Student: How does a minibinder grip a patch of the bacterial addiction module toxin RelE where greasy side chains lie among positive charges? These are the sequences.

Target: MRVISRKILRDFYSIPKYSDSKIPIEVWFKETSKAFWKSPSDIKEKYRNASFLKDNRIIFNIHGNKYRLIVKIHYNLQTVFIRFIGTHEQYDKIDAEVI

Starting binder: MKLELDFPGAISESGIIEPMEVSILEPGVVRLSLEIDEDLEDDEVIDLFISAAQAVMKNPKSSKEEKKLAKKIYKALKKAKKTGKYTYRVINQ

The two are predicted to dock like this:
């Protein structure tokens, strides 16, 4: 699938206090970029602890429970839009269903 | 919002290859359109249309005709991206 935008991910892990997110984010990015997910079931098979919301929104846990990654998926476009990346504390301050 | 992308291509077929609409603006100029509610940087718009064409090519539910048209569109889009010979516009409804 195509991930839009990789810049959001790079900006996040380039912040020194979030630098431990770099390798886990790049692993997720490489896996997602190679994937041809057709439905939520394909993602659940690989990401058992992901949360599935309305409107094809998915919350991934990155680096254990330390970081949250929210995406919106367009299966018909084979495209993943990055909506949010942050700590679990930062996640608690946003609305995952609308960000 | 609706995105429209115009690019050079020797494509004579018009119609719908979900989620895109394909039209021939004039001989040698193709217009693609799709609806999406995502924010995009200028250079990401053509990448979205490339991804949409690839999705049609790889979808087992696409007809032979749809896959053939998508492949022509994909090749023309890749060339347009490389040469920079494309324009796009956003239409808010």
């Amino acid at each position: 699938m195509r991930v839009i935008s990789r810049k959001i991910l790079r900006d996040f892990y380039s912040i020194p206090k979030y630098s431990d997110s770099k390798i886990p984010i790049e692993v997720w990015f490489k896996e997602t970029s190679k994937a041809f997910w057709k439905s939520p079931s394909d993602i659940k098979e690989k990401y058992r602890n992901a949360s599935f919301l309305k409107d094809n929104r998915i919350i991934f846990n990155i680096h254990g429970n330390k970081y949250r990654l929210i995406v919106k998926i367009h299966y018909n476009l084979q495209t993943v839009f990055i909506r949010f990346i942050g700590t679990h504390e930062q996640y608690d301050k946003i609305d995952a269903e609308v960000i | 919002m609706k995105l429209e992308l115009d690019f050079p291509g020797a494509i004579s077929e018009s119609g719908i290859i979900e989620p895109m609409e394909v039209s021939i603006l004039e001989p040698g100029v193709v217009r693609l359109s799709l609806e999406i509610d995502e924010d995009l940087e200028d250079d990401e718009v053509i990448d979205l249309f490339i991804s949409a064409a690839q999705a049609v090519m790889k979808n087992p539910k696409s007809s032979k005709e749809e896959k053939k048209l998508a492949k022509k569109i994909y090749k023309a889009l890749k060339k347009a991206k490389k040469t920079g010979k494309y324009t796009y516009r956003v239409i808010n409804q």

Tutor: It has to cover the nonpolar groups without stranding the charges away from water or a partner. Every structure and binding effect we discuss is computed, not measured. Residues are the binder's unless marked as the target's, and each variant is compared with its parent, the best design so far.

Student: Is binding worse or better with I to L at position 36 and D to G at position 47?

Tutor: Better, by prediction, so this becomes the parent. In the fourth strand, L36 rests against target H74 and F81, as isoleucine does. In the first helix, G47 gives up a salt bridge and packing with target R2 but keeps the backbone hydrogen bond. That bridge seems dispensable, though the contacts don't explain the gain.

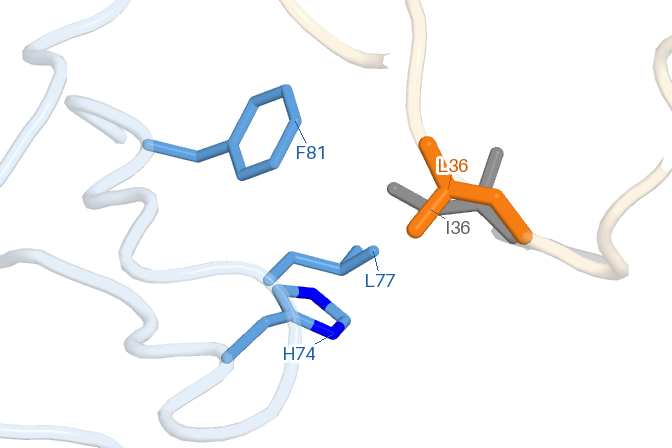
I to L at position 36 beside target H74, L77 and F81, with the old side chain gray, the new orange and the target's residues blue. Each close-up shows one of several predicted models, with close polar atoms joined by dashes; only those that persist from model to model count as bonds in the text.

Student: Do P to L at position 19 and E to S at position 44 weaken the interaction?

Tutor: Yes, the predicted weakening is large. Loop residue 19 still meets target N76 and L77, and helix residue 44 still meets target I4. Since the partners are unchanged, the cost may lie in losing proline's rigidity or glutamate's charge.

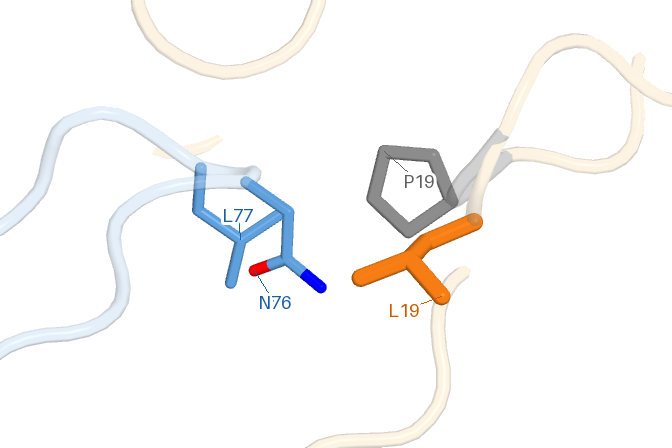
P to L at position 19, with target N76 and L77.

Student: Do L to F at position 36 and D to Y at position 39 impair binding?

Tutor: Yes, predicted binding is impaired. The binder's F36 adds target L77 to its contacts, E38 gains packing against target K72, and loop residue 39 still only grazes target F81. Extra contact need not mean a better fit.

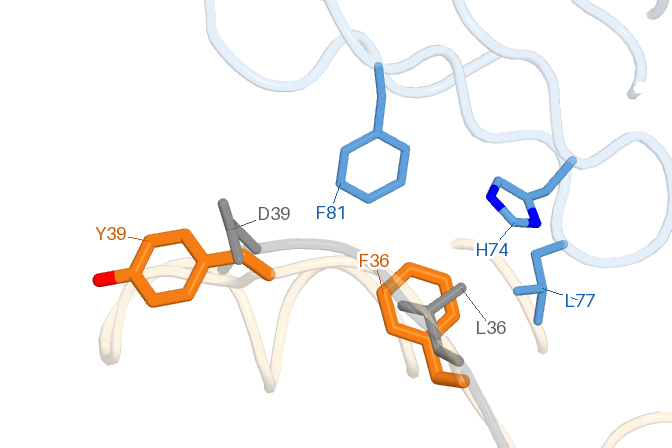
L to F at position 36 and D to Y at position 39, with target H74, L77 and F81.

Student: What do P to E at position 19 and L to E at position 36 do to the strength of the complex?

Tutor: They greatly weaken it in the prediction, leaving no reliable placement for the binder. Both put charge where nonpolar side chains cover target L77 and F81, and stripping water from carboxylates there is probably costly.

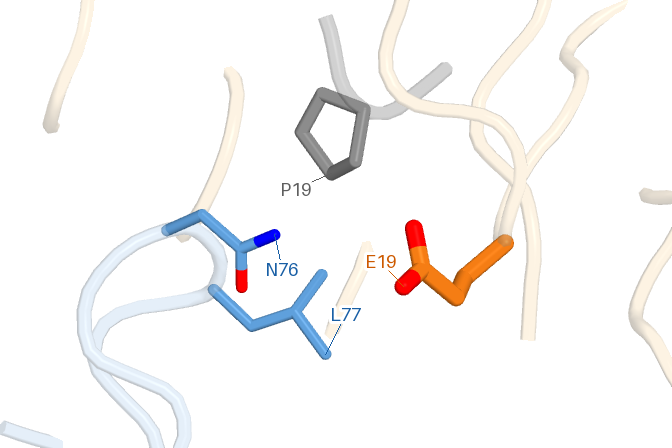
P to E at position 19, laid onto the parent's pose, with target N76 and L77.

Student: Is binding worse or better with E to W at position 38 and E to Y at position 44?

Tutor: Far worse, as modelled, and the binder's position becomes uncertain. In the parent, loop residue E38 forms a salt bridge with target R83 and a hydrogen bond with target H74. Tryptophan cannot replace that carboxylate, although a bulky tyrosine beside target I4 may also hurt.

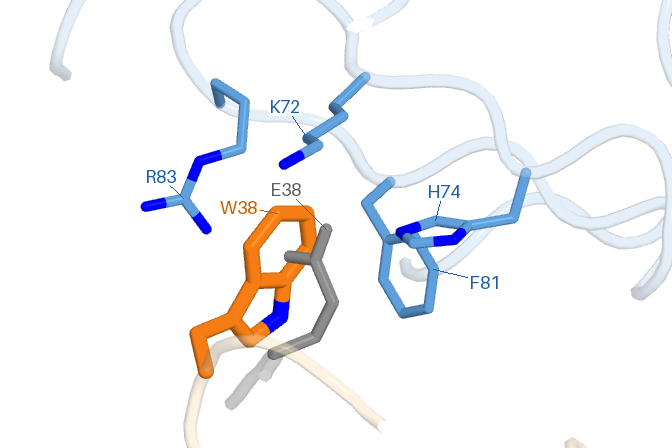
E to W at position 38, with target K72, H74, F81 and R83.

Student: Do A to V at position 52 and K to L at position 58 weaken the interaction?

Tutor: Yes, it is predicted to weaken. V52 and L34 now press against target L77, and L58 keeps lysine's contact with target F36. However, L36 leaves target H74, and S51 loses its hydrogen bond to target T79. Perhaps the larger valine nudges the first helix out of place.

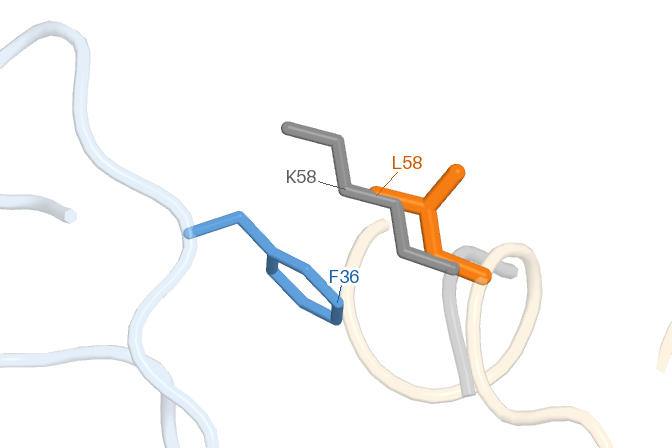
K to L at position 58, with target F36.

Student: Do P to N at position 19 and K to I at position 58 impair binding?

Tutor: Yes, severely, in the prediction. Neither new residue holds a lasting contact, and the binder shifts. L36 and E38 lose target H74, which E13 takes up, while I16 meets target F81 and R83. The original residues may help fix the binder's orientation.

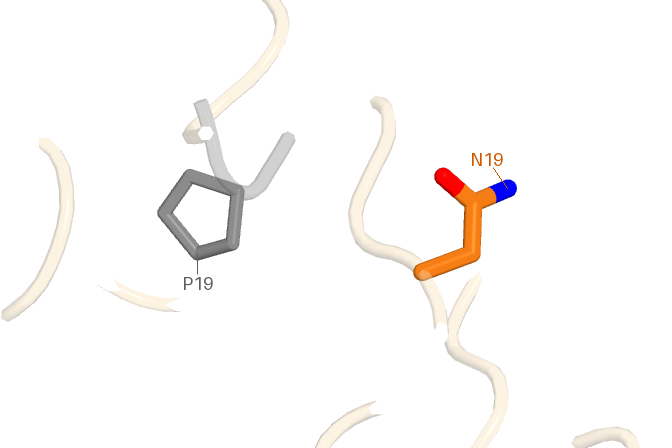
P to N at position 19, with the parent laid onto the variant's pose.

Student: What do P to Q at position 19 and D to M at position 39 do to the complex?

Tutor: They are expected to weaken it greatly. Q19 lets go of target N76 and L77, and M39 only brushes target S5. New hydrogen bonds form to target S5 and R2, but S51 loses those to the backbone of target L77 and Q78, apparently a poor exchange.

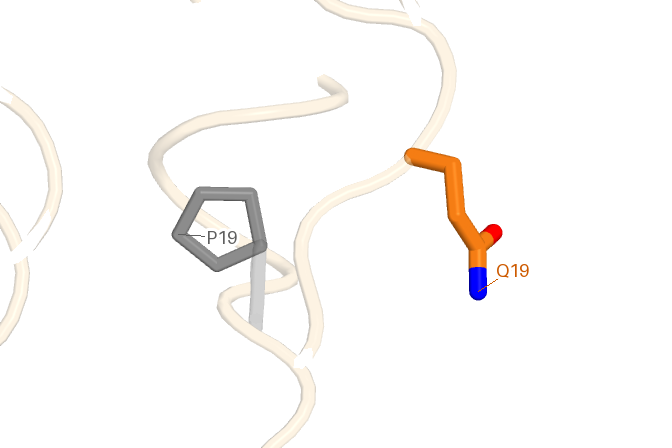
P to Q at position 19, with the parent laid onto the variant's pose.

Student: Is binding worse or better with E to G at position 38 and E to D at position 44?

Tutor: Predicted binding is far worse, with no dependable arrangement of the complex. Glycine removes the side chain that engages target H74, F81 and R83, while aspartate offers less reach toward target I4. Either could contribute.

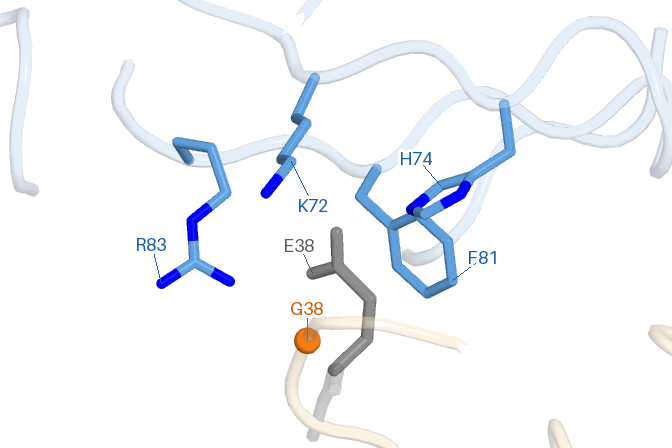
E to G at position 38, with target K72, H74, F81 and R83.

Student: Do L to F at position 36 and E to Q at position 44 weaken the interaction?

Tutor: Yes, sharply, as computed. Phenylalanine again adds target L77, and Q44 stays against target I4, but L40 loses its own contact there. Both variants with this ring fare poorly, hinting that it is too bulky, though neither isolates it.

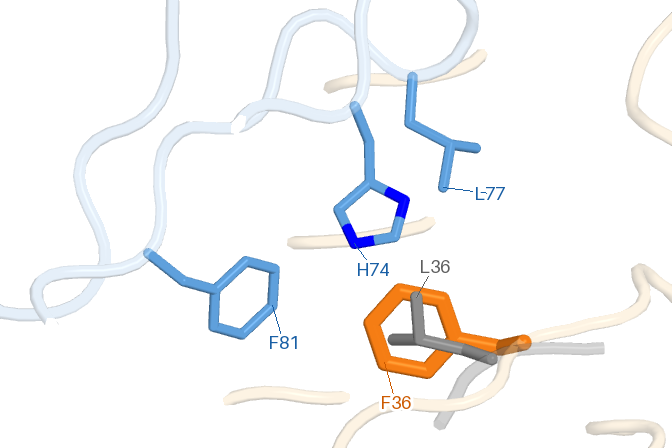
L to F at position 36, with target H74, L77 and F81.

Student: Do L to I at position 40 and A to G at position 52 impair binding?

Tutor: No, they improve predicted binding, and both are carried forward. Loop residue I40 keeps target I4 but releases target F81, and G52, like alanine, hardly reaches target L77. Elsewhere, L34 gains target L77 while L36 loses target H74. The nonpolar surfaces may settle together more comfortably, but neither substitution can take sole credit.

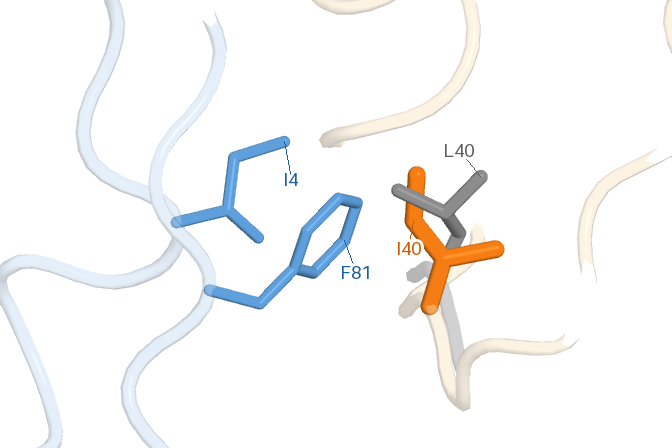
L to I at position 40, with target I4 and F81.

Student: What do L to V at position 34 and A to G at position 55 do to the strength of the complex?

Tutor: Nothing notable is predicted, so the parent stays. Strand residue V34 still covers target L77. G55 gives up alanine's packing on target L77 and Q78, and S51 loses its hydrogen bond to the latter. A new backbone hydrogen bond between G52 and target L77 may compensate.

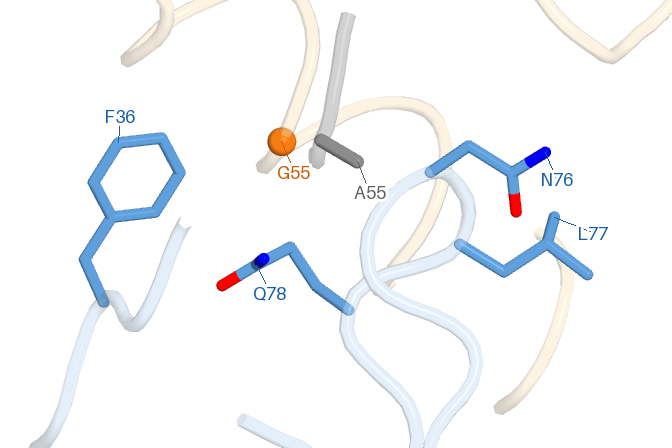
A to G at position 55, with target F36, N76, L77 and Q78.

Student: Is binding worse or better with D to Q at position 37 and A to Y at position 55?

Tutor: Worse, by prediction. Loop residue 37 loses a marginal contact with target K72. Y55 spreads across target F36, Y75, N76 and Q78, but target L77 loses its packing with residues 34 and 55 and its hydrogen bond from S51. The ring may prop the helix away from that leucine.

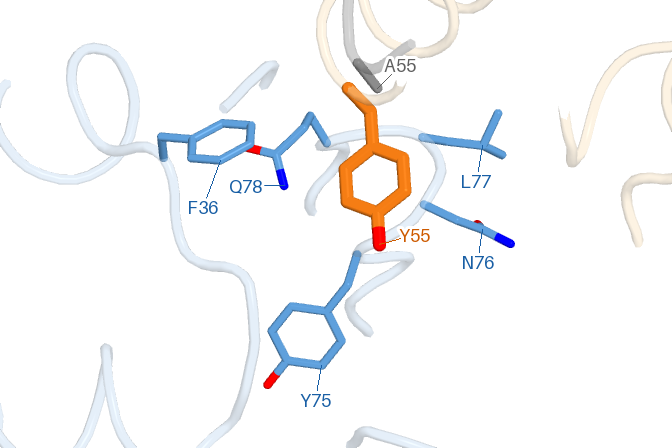
A to Y at position 55, with target F36, Y75, N76, L77 and Q78.

Student: Do E to H at position 18 and E to P at position 38 weaken the interaction?

Tutor: Yes, the modelled interaction weakens. Residue 18 skims target N76 either way. P38 keeps target F81 but forfeits this parent's salt bridges to target K72 and R83 and its hydrogen bond to target H74. Nonpolar contact alone seems insufficient here.

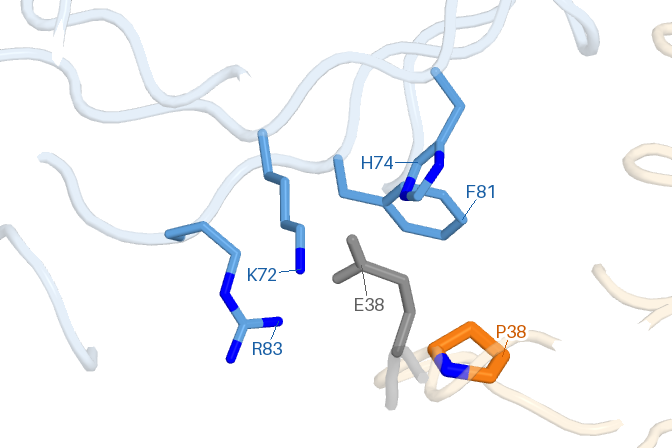
E to P at position 38, with target K72, H74, F81 and R83.

Student: Do L to M at position 36 and E to D at position 38 impair binding?

Tutor: Yes, binding is expected to suffer. M36 lies against target F81 as leucine does. D38 retains target H74 and F81 but makes neither salt bridge. Aspartate is one methylene shorter, which suggests that reach matters as well as charge.

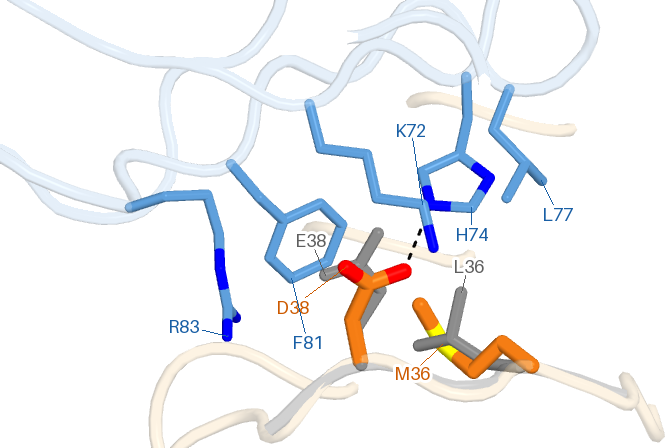
E to D at position 38 and L to M at position 36, with target K72, H74, L77, F81 and R83.

Student: What do D to W at position 37 and E to Y at position 38 do to the complex?

Tutor: They weaken it greatly, as modelled. W37 finds no stable partner. Y38 leans on target F81 and R83, but the salt bridges and the hydrogen bond to target H74 are gone. A neutral ring probably serves this basic cluster poorly.

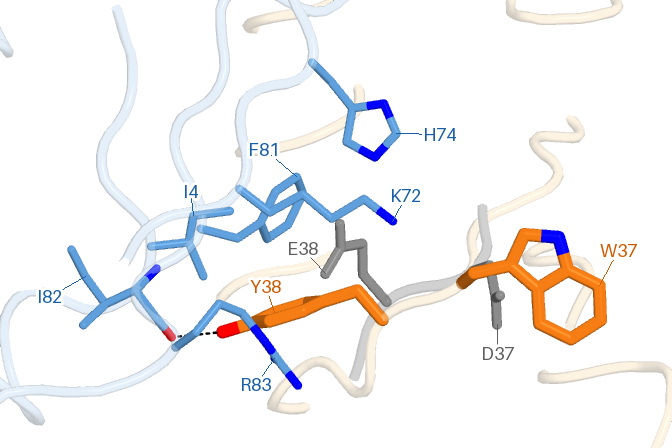
E to Y at position 38 and D to W at position 37, with target residues including K72, H74, F81 and R83.

Student: Is binding worse or better with D to E at position 37 and L to H at position 48?

Tutor: Far worse in the prediction, which yields no trustworthy pose. The parent's L48 reaches from the first helix to target I4, L77 and T79. Polar histidine in that largely greasy spot is a likelier cause than the conservative substitution at the edge.

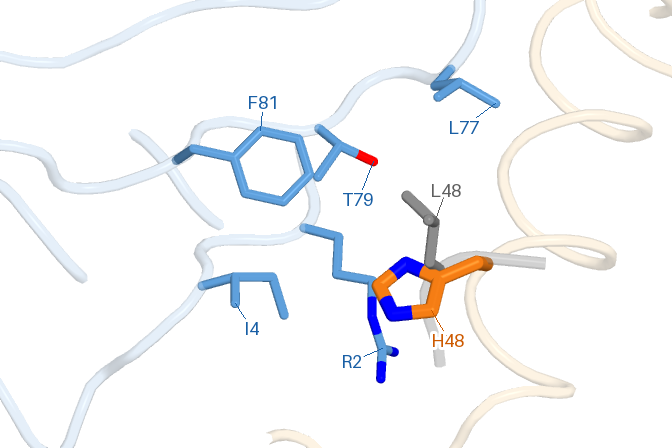
L to H at position 48, with target R2, I4, L77, T79 and F81.

Student: Do E to S at position 18 and P to E at position 60 weaken the interaction?

Tutor: No, the predicted interaction tightens, and this becomes the parent. Both are loop positions at the rim: S18 still only grazes target N76, and E60 comes just within reach of target K38, where proline has no regular contact. Charge attraction might help, but such faint contacts don't establish the cause.

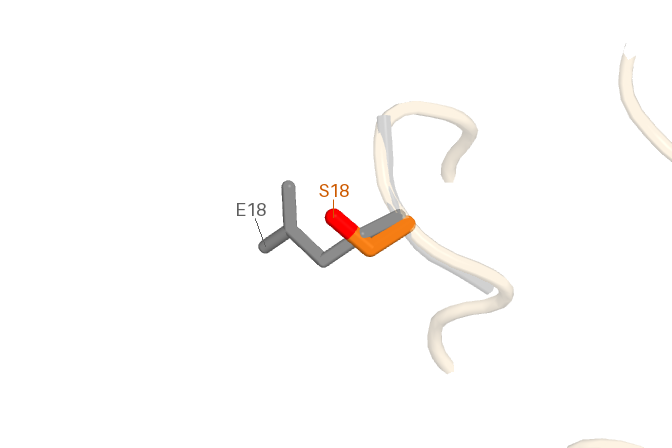
E to S at position 18, with no target residue near enough to draw.

Student: Do L to F at position 34 and I to F at position 50 impair binding?

Tutor: Yes, predicted binding is badly impaired. F34 keeps leucine's contact with target L77, and helix residue 50 goes from no lasting contact to brushing target R2. The contacts don't explain the loss, though the rings might crowd the binder's own fold.

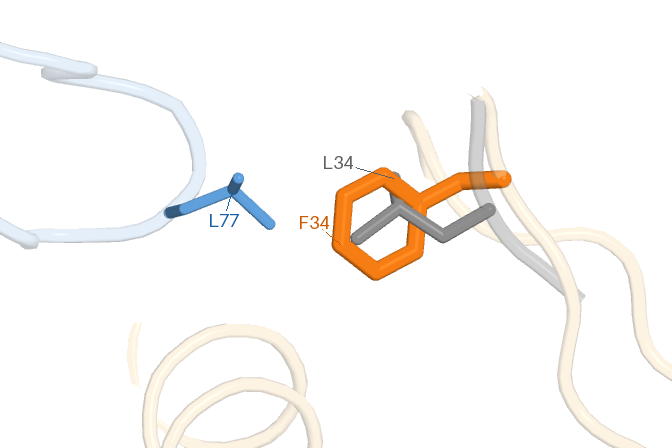
L to F at position 34, with target L77.

Student: Which design is best overall?

Tutor: The one combining E to S at position 18, I to L at position 36, L to I at position 40, D to G at position 47, A to G at position 52 and P to E at position 60. It is predicted to bind far better than the start, with a confidently modelled interface.

Final binder: MKLELDFPGAISESGIISPMEVSILEPGVVRLSLELDEDIEDDEVIGLFISGAQAVMKNEKSSKEEKKLAKKIYKALKKAKKTGKYTYRVINQ

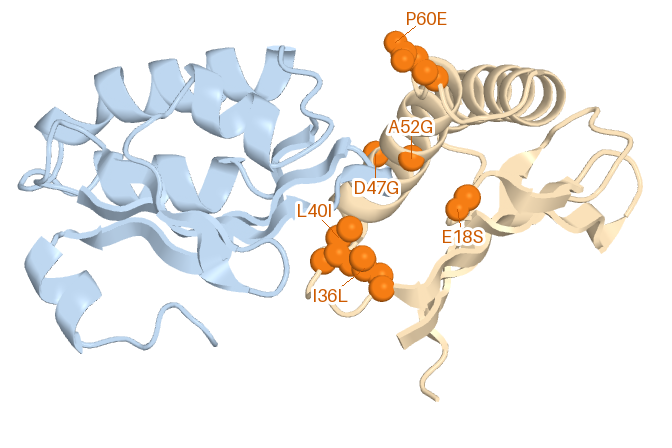
The final complex, with the target pale blue, the binder pale orange and side chains that differ from the start as orange spheres.

Student: So what does this target want from a binder?

Tutor: Substitutions come in pairs here, so lessons about single positions are inferences. The predictions favor glutamate at 38, long enough to reach target K72 and R83 while hydrogen bonding to target H74, and proline at 19 against target N76 and L77. They favor medium-sized aliphatic side chains at 34, 36 and 48 to cover target L77, T79 and F81.

Along the first helix, they favor keeping E44 by target I4, K58 by target F36, and S51 hydrogen bonded to target T79 and the backbone of target L77 and Q78, with small residues at 47, 52 and 55. They disfavor aromatic rings at 34, 36, 38 and 55, polar groups on the greasy patch, replacing P19, and shortening or neutralizing E38.